# Minibinder variants against an Acidobacteriota RNA-binding protein

The target was an RNA-binding protein from an Acidobacteriota bacterium.

Target sequence: MTKLFIGNIPHASADTELQEWVESQGFQVESAQIIRDRSTGQSRGFGFVVLNEEWKLKDAINALNGQRMGGRVLTVNEALPQTPRSDGRAQRPSEPRDRRP

Starting binder: SIAELERRFRGALGSALRLNDAVSQIAVAANAVIRQPRIDKRRLRRLTDLMGDALTTFDRVAGDDADDQLFVAFNRQIRRKHLAVLAQ

In silico complex, binder last:
């Protein structure tokens, strides 16, 4: 499922505000999440939106990118599948020659 | 302006959070250039160079934080689109 990456989100915005903003532009939202610092709860100023209608992704990018929410101009782009951190795939057990000695 | 964006980037070197904001503002400025009917490629090149510097700096400061890695990855995707426009 392809997501929208949304950058330059106002720091005071809530997940629901982001969802409502996208919906106000004519796109049905399955989920919206602003990325926050786990220890302080402070917004990192970016997030992700999943649309109910995934075939509308390009239309949403074209309509939303460069639009203003709460006094800030947002960047909106497709969120391609993320690569594992640093270089490799997520930790996966190697298949041993036998399951256990 | 580009000079203002550069000052914000340089002033943010001690703070990952302010570096996030600086990168994001450069990305917004570059997107605005691309959306113009006639693209000022000289201005776009300067912004993409500044964004590259800011992302490299952020990556060094951020370390292994998974959310910072997402931020870097997706802003690099945006920058790649900007570079593609410059190559046309």

All structures were computed rather than measured, as was each verdict on whether a mutation strengthened, weakened or maintained binding.

## Helix 4 and the preceding loop

Round 1 tried F74M in the binder's helix 4, and predicted affinity stayed about level with the start. Methionine kept phenylalanine's contacts with target F5, F48 and A79 and added L80, suggesting that a flexible hydrophobic chain could replace the ring. The starting design remained the current lead.

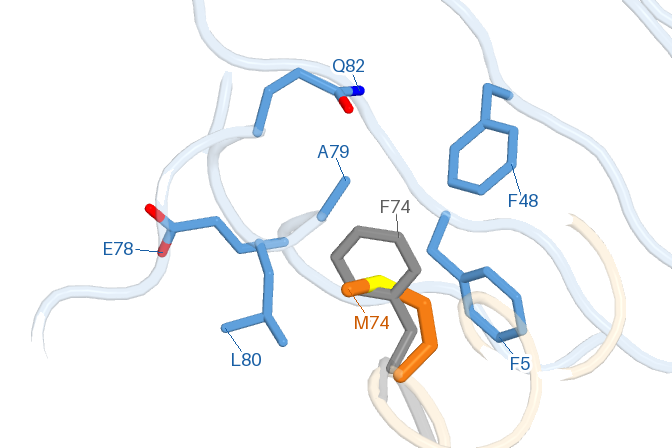
F74M, with the old side chain gray, the new one orange and target residues, including F5, F48, A79 and L80, blue. The close-ups each come from a single predicted structure, whose polar contacts are dashed; only those that persist from model to model count as bonds in the text.

Round 2, D65N in the binder's loop, came out far behind in the prediction. Aspartate had formed a salt bridge with target R44, whereas the variant could not be placed reliably on the target. Asparagine is similar in size but neutral, so the charge was probably what mattered.

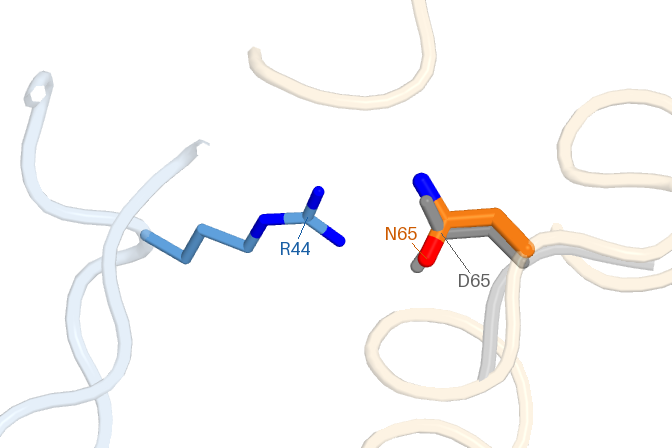
D65N beside target R44, with the variant laid onto the earlier pose.

With F74W in round 3, the modelled interaction got much weaker. Tryptophan touched the same target residues as methionine had, but the binder shifted. Its D65 and D67 lost hold of target R44, although its N20 gained a hydrogen bond there. The larger ring may have fitted only by displacing the binder.

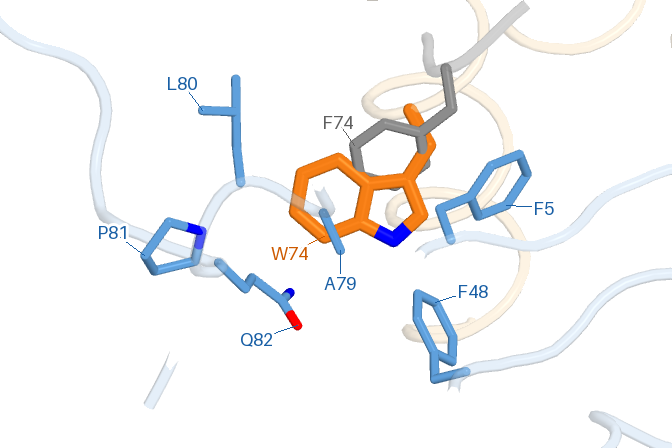
F74W among target F5, F48, A79 and L80.

## Along helix 2

Round 4 introduced V28Q, which ranked lower than the current lead. Valine had rested against target N8, V73 and T75; glutamine kept only V73. A new hydrogen bond from binder Q77 to target Q82 did not compensate. This spot seemed to suit a compact, nonpolar side chain.

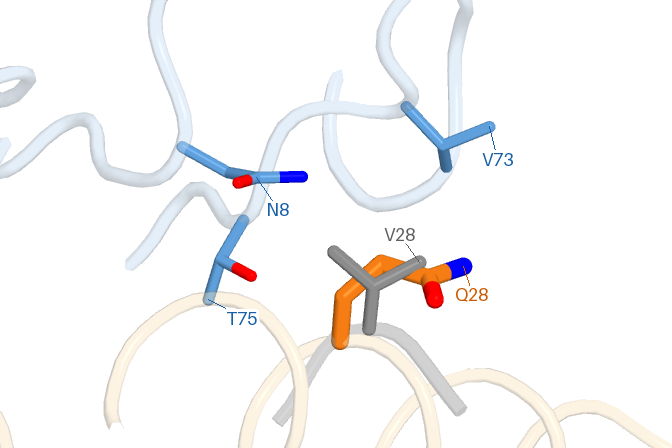
V28Q with target N8, V73 and T75.

L17N, in round 5, left predicted affinity essentially unchanged. Both side chains only grazed target Q42, so there was apparently little to lose. Binder D67 stopped touching target R44 without evident cost.

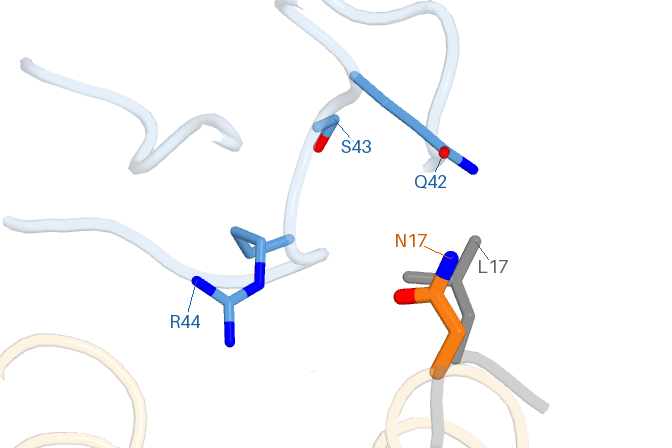
L17N near target Q42, S43 and R44.

Round 6 tested N31S and also ranked level. Asparagine had brushed target N65 and T75, and the shorter serine brushed only N65, consistent with a peripheral role. The start was still the current lead.

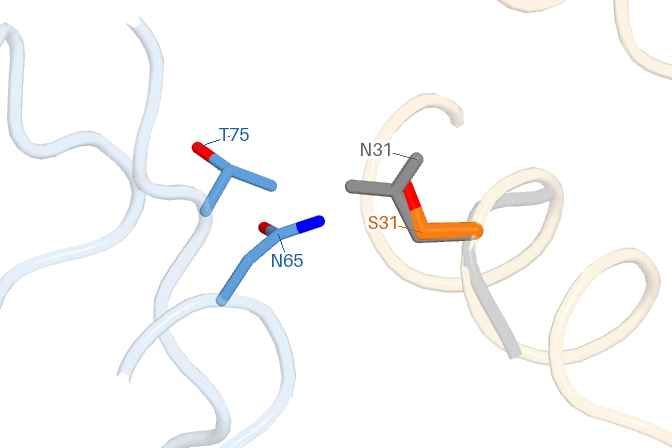
N31S beside target N65 and T75.

## The first turns of helix 4

In round 7, Q69Y was computed to be strongly unfavorable. Glutamine had lain against target R85, while tyrosine found no lasting partner. The binder moved, separating its D65 and D67 from target R44 and its Q77 from target L80.

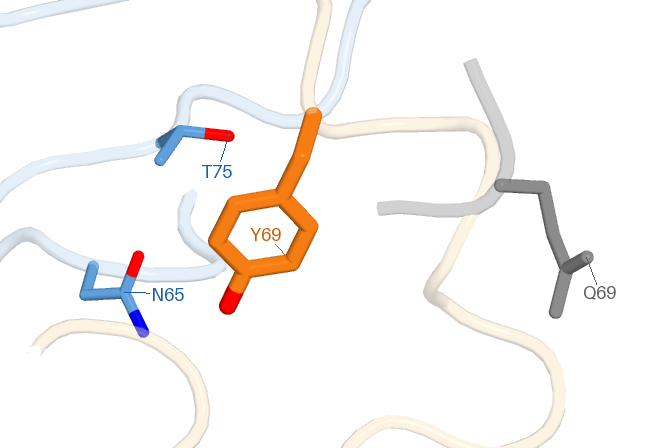
Q69Y with target N65 and T75, the old binder laid onto the new pose.

Round 8, Q69K, made no real difference to the ranking. Lysine also gave up target R85, while binder F74 picked up target L80 and binder N75 reached target F5. Tyrosine's penalty therefore probably reflected the shifted pose more than the loss of R85, though the contacts did not explain the shift.

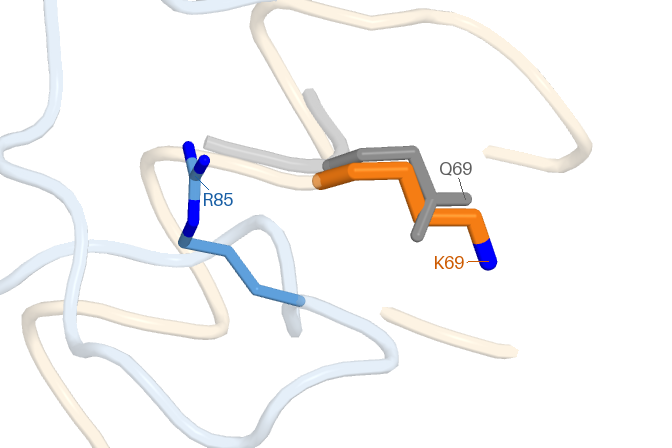
Q69K near target R85.

Round 9 tried D68W, which came out ahead in the prediction and became the current lead. Aspartate's salt bridge with target R44 gave way to tryptophan packing against both R44 and F46. The pose shifted, bringing binder F71 onto target F5, while binder D67 and K81 lost their packing with target R44 and N77, respectively. An indole can lie against both arginine and phenylalanine, which plausibly outweighed the lost charge pair.

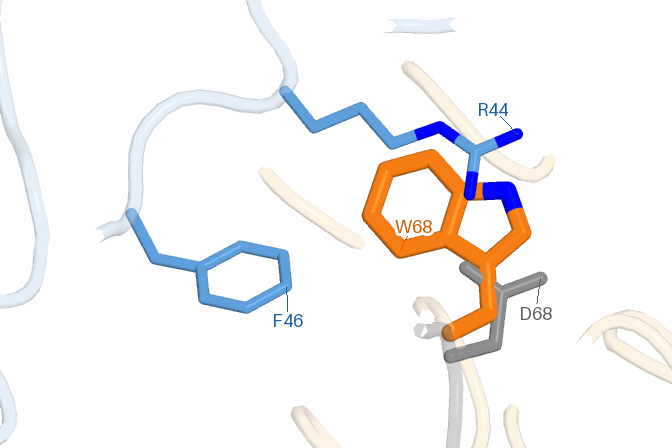
D68W with target R44 and F46.

Added to that lead in round 10, D67E had little effect on predicted affinity. The longer glutamate stayed against target I35 but lacked the salt bridge that aspartate now made with target R38. A new hydrogen bond between binder Q25 and target N8 may have offset this. The mutation was not kept.

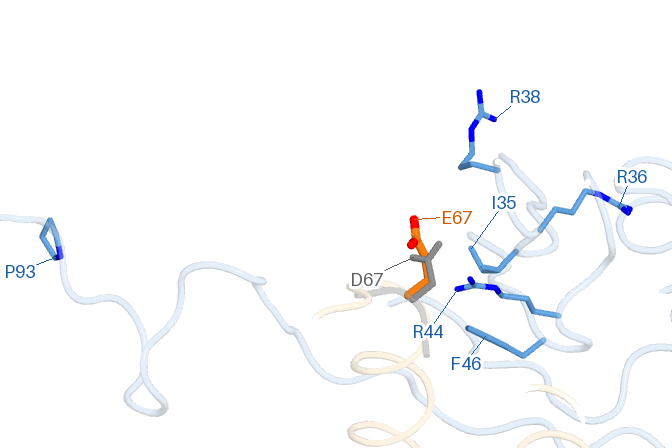
D67E near target I35, R38 and R44.

The modelled interaction got stronger with F71A in round 11. Phenylalanine had touched target F5 and F46, and alanine retained only F46. However, binder L17 now met target R44, and binder K81 settled back against target N77. Removing bulk about one turn from W68 may have let the surfaces fit together better. The current lead now carried D68W and F71A.

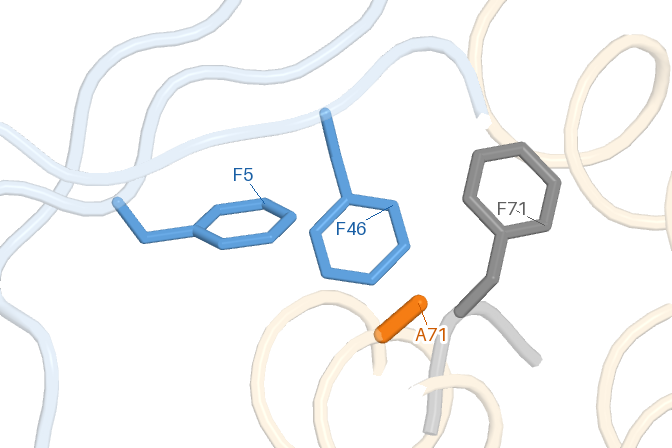
F71A beside target F5 and F46.

Round 12, F74Y, ranked alongside this lead and was set aside. Tyrosine held on to target F5, F48 and A79 but not L80, and binder Q77 gained a hydrogen bond to the backbone of target E78. The patch apparently accepted an added hydroxyl more readily than tryptophan's second ring.

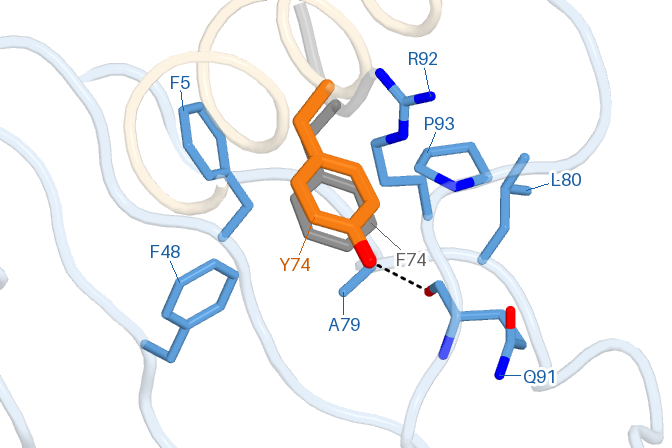
F74Y among target F5, F48, A79 and L80.

## Interface edges on helices 2 and 4

Predicted affinity held steady with L17Y in round 13. In helix 2, leucine had leaned on target R44, and tyrosine reached Q42 as well. Extra contact with this polar loop seemed to be worth little, and leucine stayed.

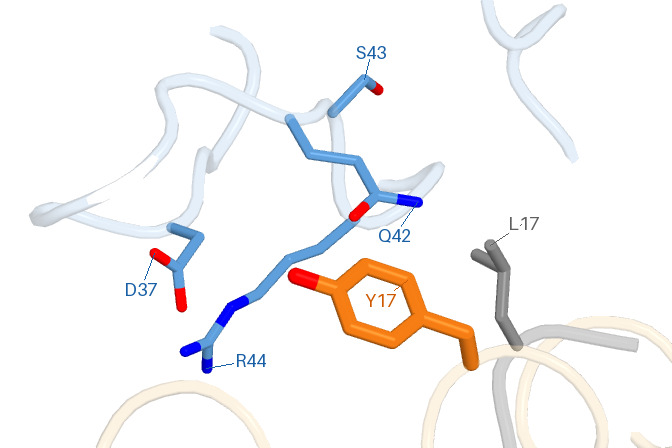
L17Y near target Q42, S43 and R44.

Round 14 placed A73F in helix 4 and was computed to be neutral. Alanine had touched target Q82, but the ring made no consistent contact, and binder D67 lost its salt bridge with target R38. Neither interaction appeared essential. The current lead was retained.

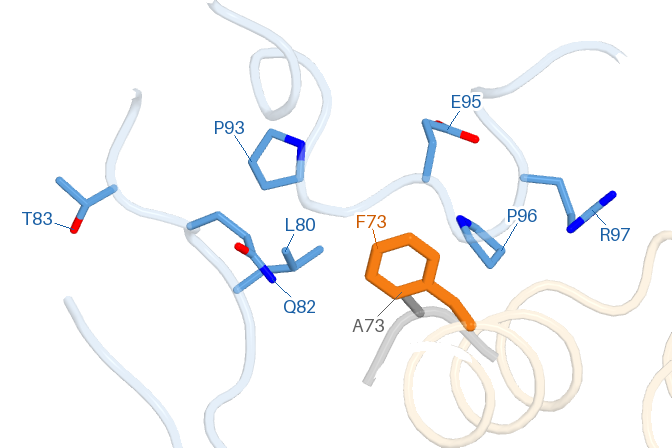
A73F with target L80, Q82 and T83.

R35K, in round 15, ranked about the same and was not adopted. Either side chain reached from helix 2 to hydrogen-bond with the backbone of target N65, so a long donor seemed sufficient.

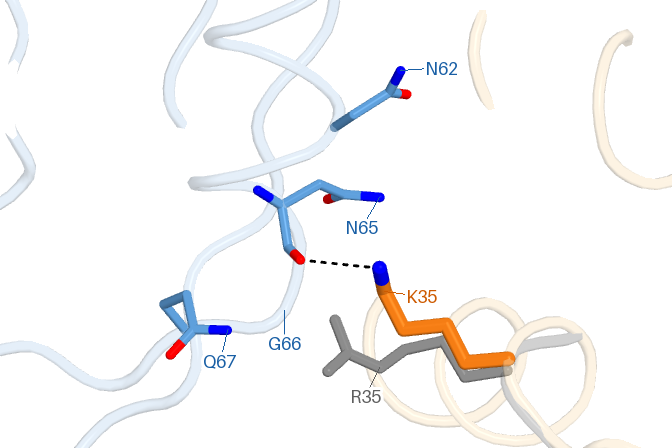
R35K beside target N62, N65, G66 and Q67.

In round 16, Q69M left the modelled interaction about as strong as before. Glutamine at this helix 4 position no longer had a stable target partner, and methionine found none either. The salt bridge from binder D67 to target R38 again disappeared without apparent penalty. Glutamine was kept.

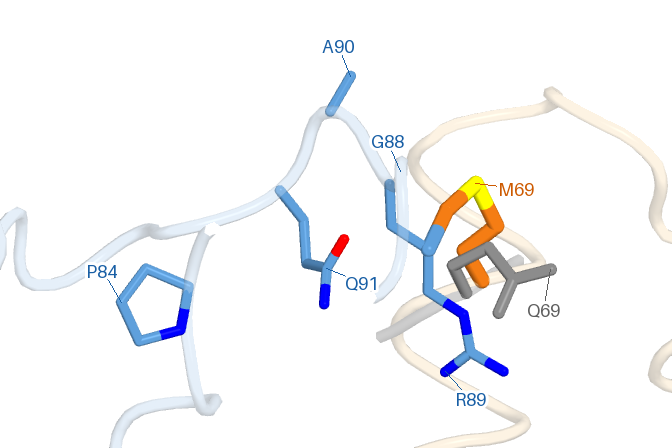
Q69M near target P84, G88 and R89.

Round 17 tested L17M, which came out even with the current lead in the prediction. Like tyrosine, methionine preserved leucine's contact with target R44 and added Q42, again suggesting a permissive position. It was not carried forward.

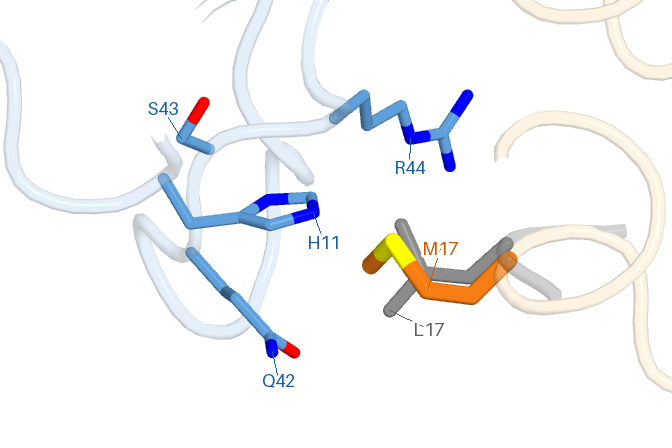
L17M with target H11, Q42, S43 and R44.

## The interface as a whole

The best design overall was the round 11 variant, combining D68W and F71A. It ranked far higher than the start, and its interface was predicted with confidence.

Final binder: SIAELERRFRGALGSALRLNDAVSQIAVAANAVIRQPRIDKRRLRRLTDLMGDALTTFDRVAGDDADWQLAVAFNRQIRRKHLAVLAQ

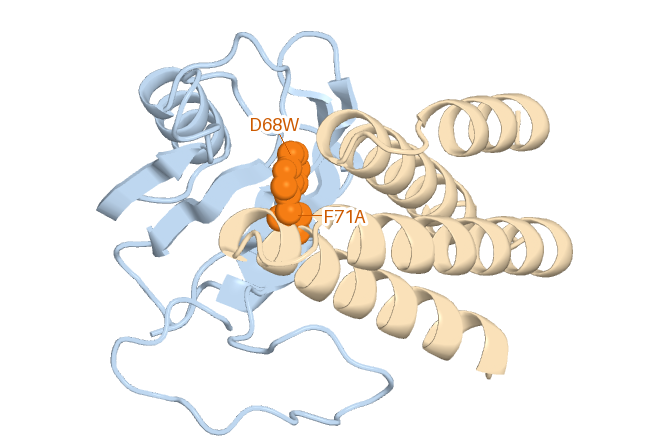
The final complex, with the target pale blue, the binder pale orange and the D68W and F71A side chains as orange spheres.

The predictions favored hydrophobic cover from helix 4 over the target's aromatic strand residues F5, F46 and F48. That meant tryptophan at binder position 68, against target R44 and F46, and, with that tryptophan present, a small alanine at 71. Binder position 74 suited a moderately large, mostly nonpolar side chain: phenylalanine, methionine or tyrosine.

They also favored a negative charge at binder position 65, paired with target R44, and a compact nonpolar residue at 28. Binder position 35 accepted arginine or lysine, and positions 17, 31, 67 and 73 tolerated the replacements tried. Other modelled contacts were never tested by mutation, including binder N20 with the backbone of target R44, binder D21 with target R72, and binder I78 and K81 with target N77.

By these predictions, the binder changes to avoid were neutralizing D65, or placing glutamine at 28, tryptophan at 74 or tyrosine at 69. Those two aromatic mutations both displaced the binder and broke its D65 salt bridge with target R44, so added bulk looked safest where that pairing survived.